Reshaping a nanobody against diaminopimelate epimerase

The starting design is a 125-residue nanobody that sits across a helix and the N-terminal strand of diaminopimelate epimerase from Spirochaetota, touching it with all three binding loops, or CDRs. All structures here are predicted by computer, and all outcomes are calculated from their interfaces rather than measured.

Target sequence: MGNLMMKFKVEEIHLASRIGSGTLDVLGTPALIGFMEKTASSYAKTLVSQEKTTVGTKIEMEHLKPSKLDDEIEIEIFPENINDKTMFFKITAYCHSEIVGKASHTRAVIDILKFKEKNNLF

Starting nanobody: DVQLVESGGGLVQPGGSLRLSCAASGRNFSTLIIGWFRQAPGKAREFVVAIAGLGKTYDAVSLEGRFTISRDNAKNTVYLQINSLRPEDTAVYYCASPRYIGDDSLKKPENYGYWGQGTLVTVSS

In silico complex, binder last:
């Protein structure tokens, strides 16, 4: 209900052997987390004004099944407790219509210029 | 699981105004993105405006400020105020909510998975 999705293709740059997170030619756990955060960030961007963005502050993810080069990953997000300061998400990843990962994720809303000034980012 | 019901369509004269309503079911209304599309006879559905759960609005610029979108989270309702109506605004107006998110995805009807039944707006003298 009200679920938002994004699709990703597993490419060589996403493999554990290429990332260095493992030795096998399977979708690396860090890359799957990247797909999940990309989806959540894209939704969060739709909620904030142009001078703001969101930054991830926490993710807990279980990588349940391997995926291979050229597999299609679907990321489904369930927004929870959305307000002007924080956003929480439950996230499920599918491959071949099977669940391959689950996560909970937190993002903070920040003012871009103030964040850059506070953290000396140019 | 999301149900959307439009209302408020009807016959109006050129230069008139109309307010359309989109009632949404569900506890998560405050997180829903609601878009309005319209479909004139013989034409594809076209994007009109959208509003996100925290009130950010999307792309009504091509409509010259004649369309104003708002939401009332207490009533689970989105409103579309249409002013200075023209005959070319005649269409069935649909409210919808997206299933897919991504680059410029809110303007594409194929990324919307939940649609209302539509409400007819006819602008005629």
């Amino acid at each position: 209900m009200g679920n938002l999705m994004m699709k990703f293709k597993v490419e060589e740059i996403h493999l554990a052997s290429r990332i260095g997170s493992g030795t096998l030619d399977v979708l690396g756990t860090p890359a799957l987390i990247g797909f999940m955060e990309k989806t959540a960030s894209s939704y969060a961007k739709t909620l904030v004004s142009q001078e703001k963005t969101t930054v991830g502050t926490k993710i807990e993810m279980e990588h349940l099944k391997p995926s291979k080069l050229d597999d299609e990953i679907e990321i489904e997000i369930f927004p929870e407790n959305i307000n002007d300061k924080t956003m929480f998400f439950k996230i499920t990843a599918y491959c071949h219509s099977e669940i391959v990962g689950k996560a909970s994720h937190t993002r903070a809303v920040i003012d871009i210029l103030k964040f850059k000034e506070k953290n000396n980012l140019f | 699981d999301v149900q959307l019901v439009e209302s408020g369509g009807g016959l109006v004269q050129p230069g008139g105004s109309l307010r359309l309503s989109c009632a949404a079911s569900g506890r998560n209304f405050s997180t829903l993105i609601i878009g309005w599309f319209r479909q004139a006879p013989g034409k594809a559905r076209e994007f009109v405006v959208a509003i996100a759960g925290l009130g950010k609005t999307y792309d009504a610029v091509s409509l010259e400020g004649r369309f104003t979108i708002s939401r009332d989270n207490a009533k689970n309702t989105v409103y579309l105020q249409i002013n200075s109506l023209r005959p070319e605004d005649t269409a069935v107006y649909y409210c919808a909510s997206p299933r897919y998110i991504g680059d410029d995805s809110l303007k594409k009807p194929e990324n919307y998975g939940y649609w209302g039944q539509g409400t007819l707006v006819t602008v005629s003298s």

Numbering runs sequentially along each chain, without an antibody scheme, and residues belong to the nanobody unless assigned to the target. In CDR1, Thr31 and Ile33 meet target Tyr43. In CDR2, Ala52 and Leu54 rest on target Leu47, while Lys56 and Tyr58 hydrogen-bond to the backbone around the helix's end. In CDR3, Arg99 and Ile101 pair backbone to backbone with target Met5. Each step makes a few swaps in the incumbent, the best design so far.

Step 1 puts aspartate in place of Tyr58, valine in place of Ile101 and lysine in place of Leu106. Versus the incumbent, the variant is predicted to bind far worse. Tyr58 had leaned on target Thr46 and bonded to its backbone, which a short, charged aspartate is unlikely to manage. With no reliable pose for the variant, that remains an inference.

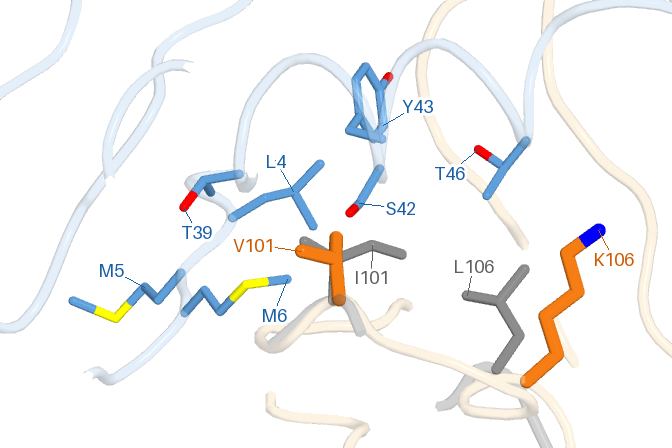
Valine in place of Ile101 and lysine in place of Leu106 near target Met5, Ser42 and Thr46, with old side chains gray, new ones orange and target residues blue. In every panel, a dashed line is a polar contact in that particular model; a bond that most other predictions lack is treated as absent in the text.

Step 2 tries isoleucine in place of Ala52 and tryptophan in place of both Tyr58 and Tyr100. Modelled binding strength seems lower than for the incumbent. The original residues lie against target Leu47, Thr46, Met5 and Lys7. Every replacement is larger, so crowding is plausible, though the variant cannot be placed with confidence.

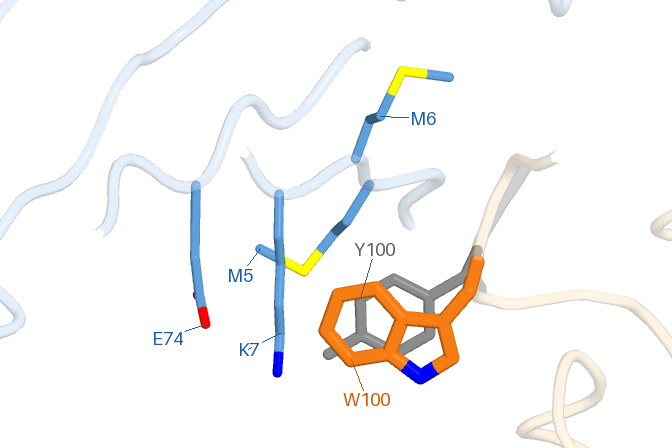
Tryptophan in place of Tyr100, with target Met5, Lys7 and Glu74.

Step 3 uses valine in place of Ile101 and methionine in place of Leu106. Predicted affinity probably sinks below the incumbent's. Valine keeps the backbone pairing and adds packing on target Leu4, Met6 and Tyr43, and methionine reaches target Thr46. However, Tyr58 and Pro98 lose their packing and Lys56 its bond to target Lys45. Losses elsewhere may outweigh local gains.

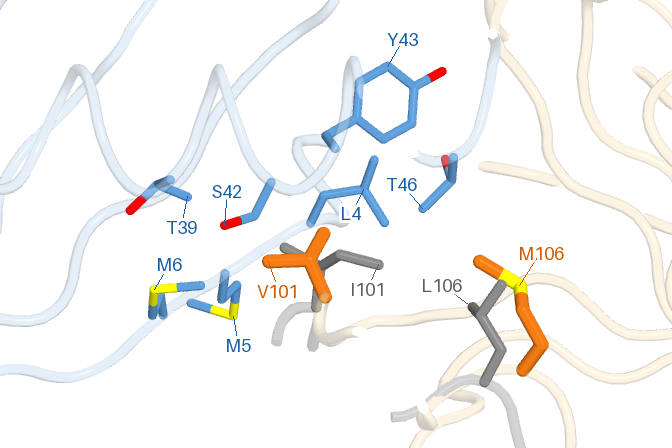
Valine in place of Ile101 and methionine in place of Leu106, with target Leu4, Tyr43 and Thr46.

Step 4 brings methionine in place of Ala52, phenylalanine in place of Tyr58 and glycine in place of Pro98. This variant is expected to bind far worse than the incumbent, and no dependable complex emerges. Phenylalanine lacks the hydroxyl for bonding to target Thr46, and flexible glycine may loosen the loop where proline met target Leu4.

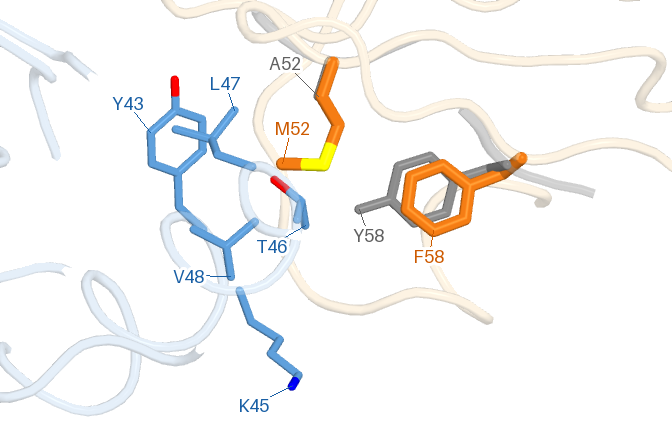
Phenylalanine in place of Tyr58 and methionine in place of Ala52, overlaid on the earlier design's pose near target Thr46 and Leu47.

Step 5 sets serine in place of Lys56, histidine in place of Tyr58 and phenylalanine in place of Ile101. Computed binding appears weaker than the incumbent's. The new geometry is uncertain, but serine is probably too short to reach the backbone of target Lys45 and Val48 as lysine did, and phenylalanine may crowd target Ser42.

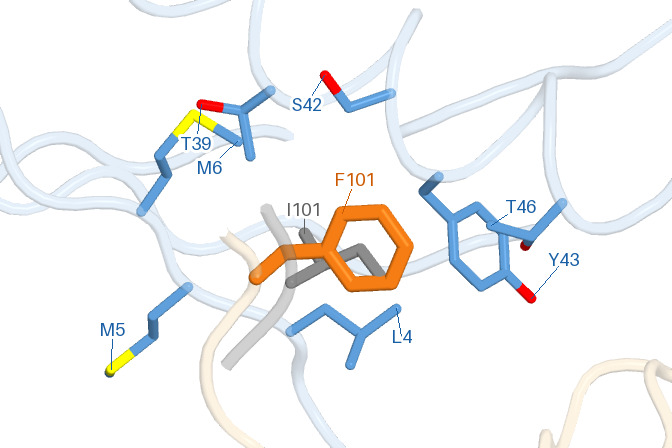
Phenylalanine in place of Ile101, with target Met5, Ser42 and Tyr43.

Step 6 puts glutamine in place of both Tyr58 and Tyr100. Affinity probably falls below the incumbent's in the prediction. Glutamine can form hydrogen bonds but has no flat ring to lay against target Thr46, Met5 or Lys7. Lost packing is a reasonable guess, with no trustworthy pose to confirm it.

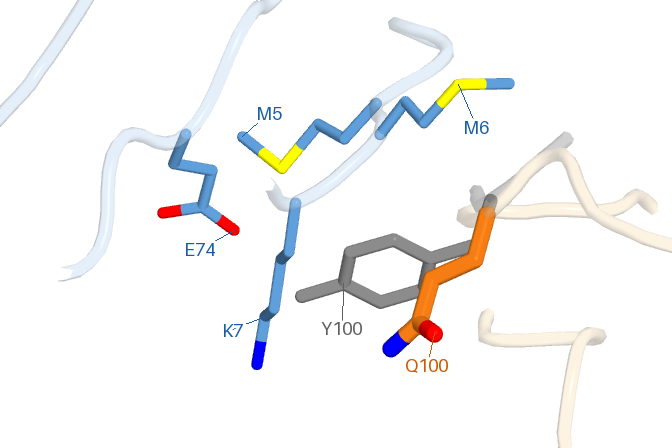
Glutamine in place of Tyr100, with target Met5, Lys7 and Glu74.

Step 7 introduces aspartate in place of both Asn28 and Gly102, and proline in place of Ile33. The variant is predicted to bind worse than the incumbent, and its placement is unresolved. Asn28 and Gly102 only grazed the target, whereas Ile33 pressed against target Tyr43. Proline may disturb that contact by constraining the backbone.

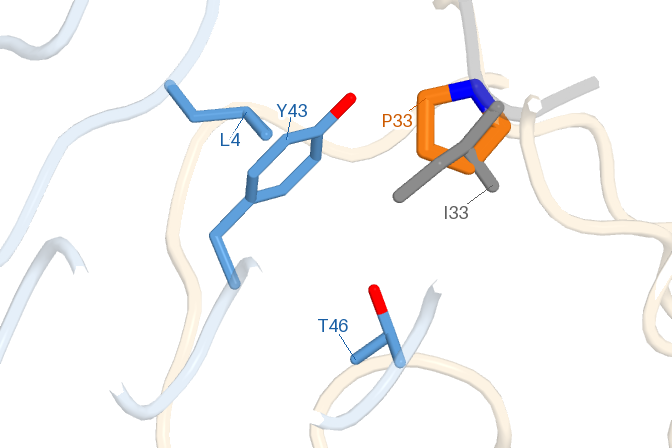
Proline in place of Ile33, with target Leu4, Tyr43 and Thr46.

Step 8, still working from the starting design, tries arginine in place of Leu32 and alanine in place of Gly53. Modelled binding strength seems higher than for the incumbent. Leucine hardly reached target Gly2, but arginine lies against it and hydrogen-bonds to its backbone, which glycine leaves accessible. Alanine only brushes target Tyr43 and Leu47. The gains apparently outweigh the lost contacts of Val2 with target Met1 and Lys56 with target Lys45. Both swaps carry forward.

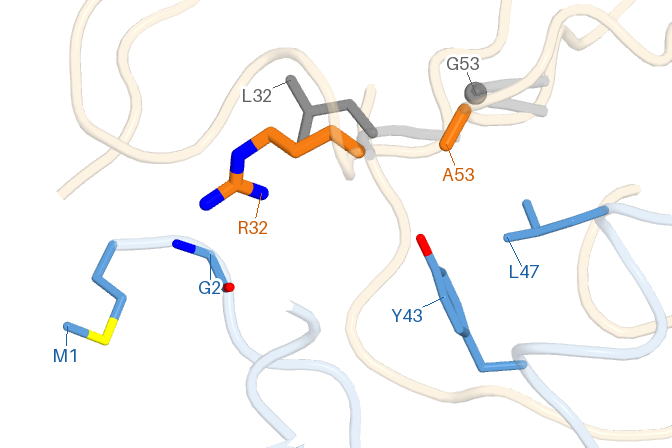
Arginine in place of Leu32 and alanine in place of Gly53, with target Gly2, Tyr43 and Leu47.

Step 9 uses leucine in place of Arg99 and valine in place of Ile101. Predicted affinity probably drops below the incumbent's. Both positions keep their backbone bonds to target Met5, and valine adds packing on target Leu4 and Tyr43. The contacts do not explain the decline, and the incumbent stays.

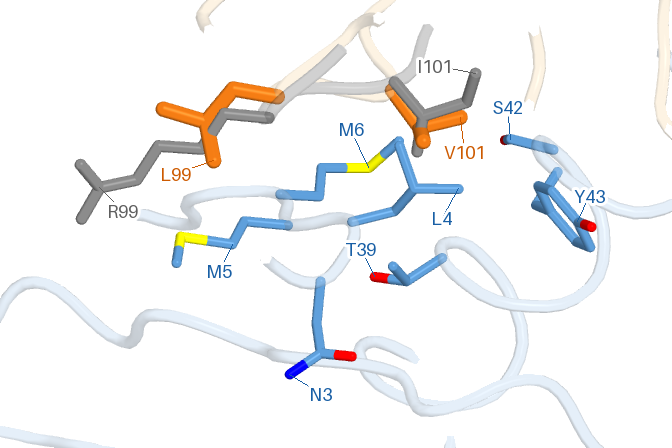
Leucine in place of Arg99 and valine in place of Ile101, with target Leu4, Met5 and Tyr43.

Step 10 brings methionine in place of Ala52, tyrosine in place of Leu54 and asparagine in place of Ile101. Versus the incumbent, the variant is computed to bind far worse, with no convincing fit. Leu54 had nestled against target Leu47, Ile82 and Asn83. Added bulk may overfill that area, while polar asparagine probably replaces isoleucine's packing poorly.

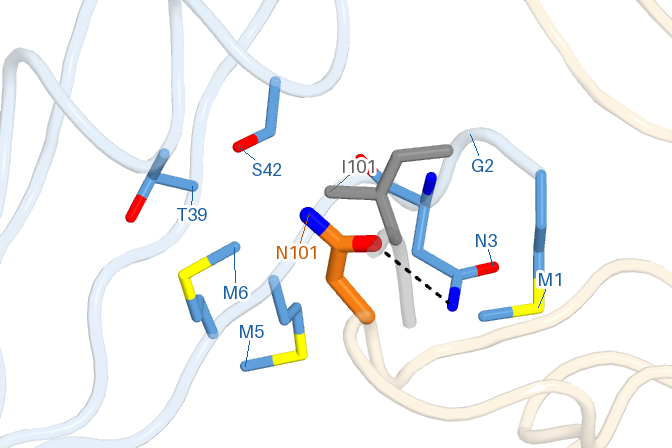
Asparagine in place of Ile101, with target Met5, Met6 and Ser42.

Step 11 sets arginine in place of Leu54 and leucine in place of both Pro98 and Arg99. Predicted binding appears stronger than the incumbent's. Arginine keeps the packing on target Leu47, and its positive tip forms a salt bridge with target Asp84. The leucines preserve the contacts with target Leu4 and Met5. Elsewhere, Ala52 settles on target Thr46 and Tyr100 bonds to target Glu74, while Tyr58 loses its hydrogen bond. The salt bridge is a plausible contributor, though not isolated. All three swaps are kept.

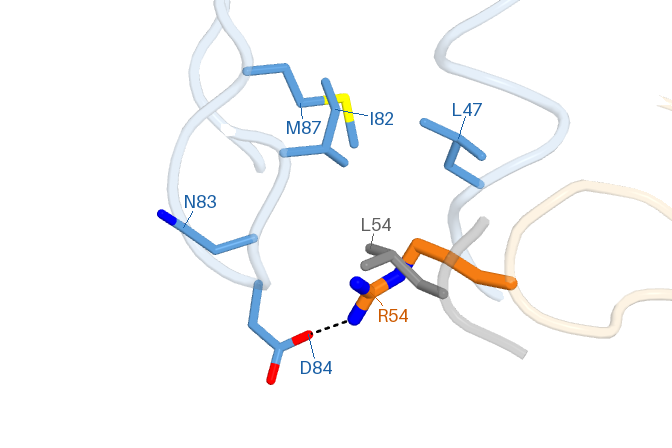
Arginine in place of Leu54, with target Leu47, Asn83 and Asp84.

Step 12 puts valine in place of both Thr31 and Ile101, and alanine in place of Ser105. Computed affinity probably rises above the incumbent's. Val31 keeps threonine's contacts, Val101 adds packing on target Leu4 and Tyr43, and position 105 has no lasting contact either way. Arg27 now meets target Met1, while Tyr100 releases target Glu74. All three swaps carry forward. Since Val101 also appeared in losing variants, its value may depend on context, or its companions may supply the gain.

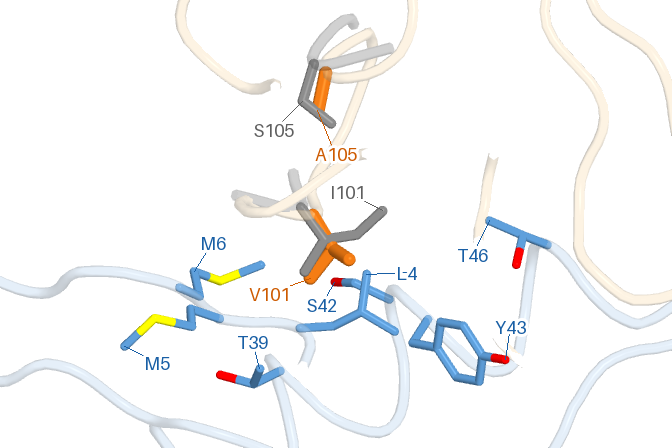
Valine in place of Ile101 and alanine in place of Ser105, with target Leu4, Met6 and Tyr43.

Step 13 tries leucine in place of both Arg32 and Arg54, and isoleucine in place of Val101. The variant is expected to bind worse than the incumbent. The bond to target Gly2 and the bridge to target Asp84 vanish, and Ile33 and Ala52 come off target Thr46. Isoleucine reaches target Ile77, and Ala53 and Tyr58 gain contacts, but these apparently do not compensate.

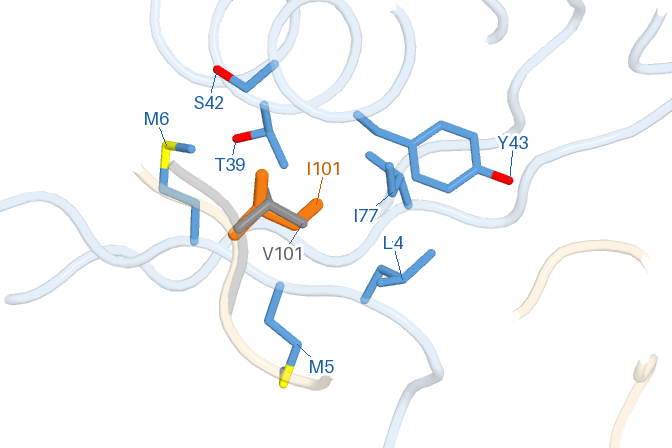
Isoleucine in place of Val101, with target Leu4, Tyr43 and Ile77.

Step 14 uses arginine in place of Lys56, proline in place of Tyr100 and valine in place of Gly102. Modelled binding strength seems far lower than for the incumbent, and the variant finds no reliable seat. Proline removes the aromatic ring that covered target Met5 and Lys7. Together with valine's bulk, it may also distort the stretch that pairs with the target strand.

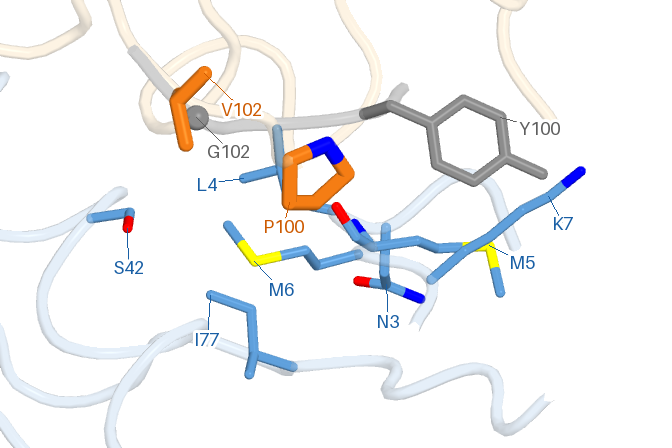
Proline in place of Tyr100 and valine in place of Gly102, overlaid on the earlier design's pose near target Met5, Met6 and Lys7.

Step 15 introduces asparagine in place of Ile33 and tyrosine in place of Arg54. Predicted affinity probably sinks far below the incumbent's. The new contacts cannot be read with confidence, but asparagine is a polar substitute for a hydrophobic residue against target Tyr43 and Thr46, and tyrosine cannot form a salt bridge with target Asp84. Either could matter.

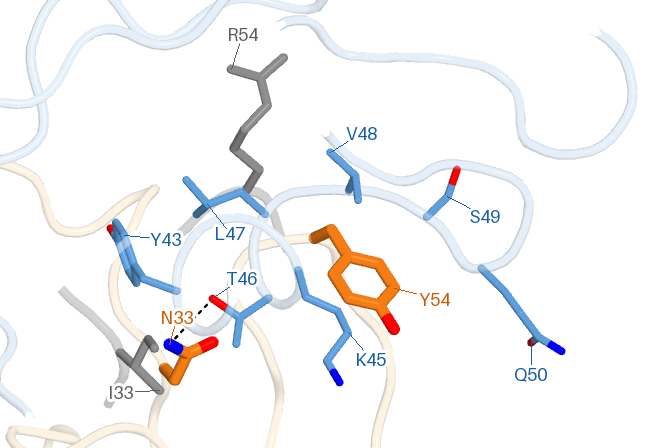
Asparagine in place of Ile33 and tyrosine in place of Arg54, with target Tyr43, Thr46 and Leu47.

Step 16 brings isoleucine in place of Leu106, glutamate in place of Pro109 and tryptophan in place of Tyr114. Versus the incumbent, the variant is predicted to bind better. Tryptophan lies on target Gly2 as tyrosine did, and its broader ring may cover it more fully. Isoleucine just grazes target Thr46, and position 109 still makes no persistent contact, so the contacts explain little. All three swaps are kept.

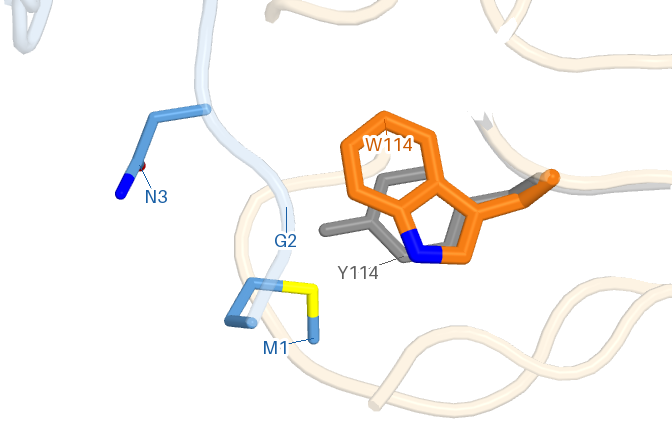
Tryptophan in place of Tyr114, with target Met1, Gly2 and Asn3.

Step 17 sets threonine in place of Val31 and asparagine in place of Tyr100. Computed binding appears weaker than the incumbent's. Threonine preserves the contacts with target Tyr43 and Pro79. Asparagine, however, loses target Lys7 and only skims target Met5, which makes the missing ring the likelier cause.

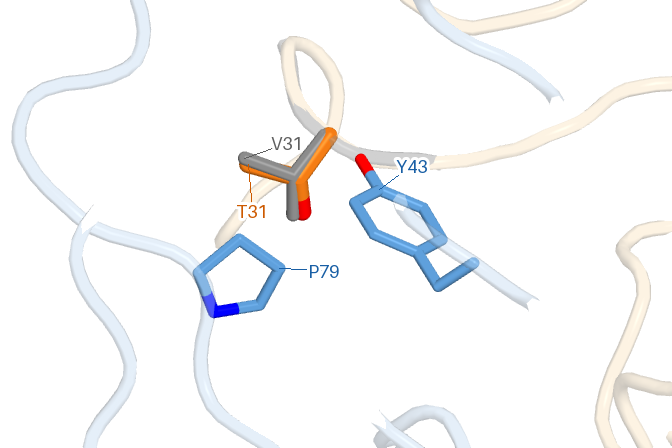
Threonine in place of Val31, with target Tyr43 and Pro79.

Step 18 puts tyrosine in place of Arg27, leucine in place of Arg54 and asparagine in place of Trp114. Predicted affinity probably falls below the incumbent's. Position 27 remains marginal, leucine trades the bridge to target Asp84 for packing on target Ile82, and asparagine lets go of target Gly2. Ala52 and Leu99 also lose packing. Gains at Ala53, Tyr58 and Tyr100 seem insufficient to offset these losses.

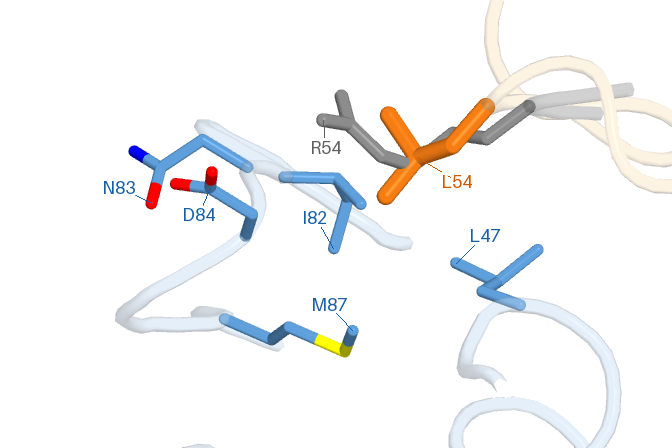
Leucine in place of Arg54, with target Leu47, Ile82 and Asp84.

The best design overall comes from step 16 and combines the swaps of steps 8, 11, 12 and 16. It is predicted to bind far better than the starting design, with a confidently modelled interface.

Final nanobody: DVQLVESGGGLVQPGGSLRLSCAASGRNFSVRIIGWFRQAPGKAREFVVAIAARGKTYDAVSLEGRFTISRDNAKNTVYLQINSLRPEDTAVYYCASLLYVGDDAIKKEENYGWWGQGTLVTVSS

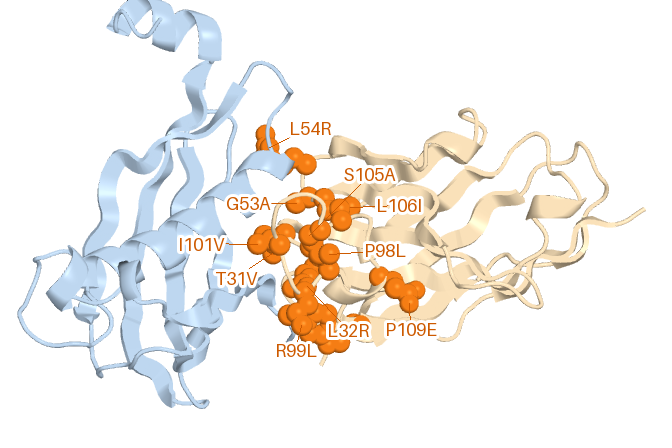
The whole final complex, with the target pale blue, the nanobody pale orange and side chains that differ from the start as orange spheres.

Because swaps always came in groups, the lessons for single positions are inferences. Along the target's N-terminal strand, the predictions favor backbone pairing from positions 99 and 101 to target Met5, with Tyr100 lying over target Met5 and Lys7 and a branched hydrophobic side chain at 101. Against the helix, they favor hydrophobic Val31 and Ile33 near target Tyr43, and a small residue at 52. At the edges, they favor Arg32 and a broad aromatic ring at 114 around target Gly2, and Arg54 reaching from target Leu47 to Asp84.

The predictions also favor keeping Lys56 and Tyr58, since every variant replacing either lost, although Tyr58's hydrogen bond appears dispensable. They disfavor variants with proline at 33 or 100, bulk at 52, tyrosine at 54, any tested replacement of Tyr100, or small polar side chains where positions 33, 101 and 114 rest against the target.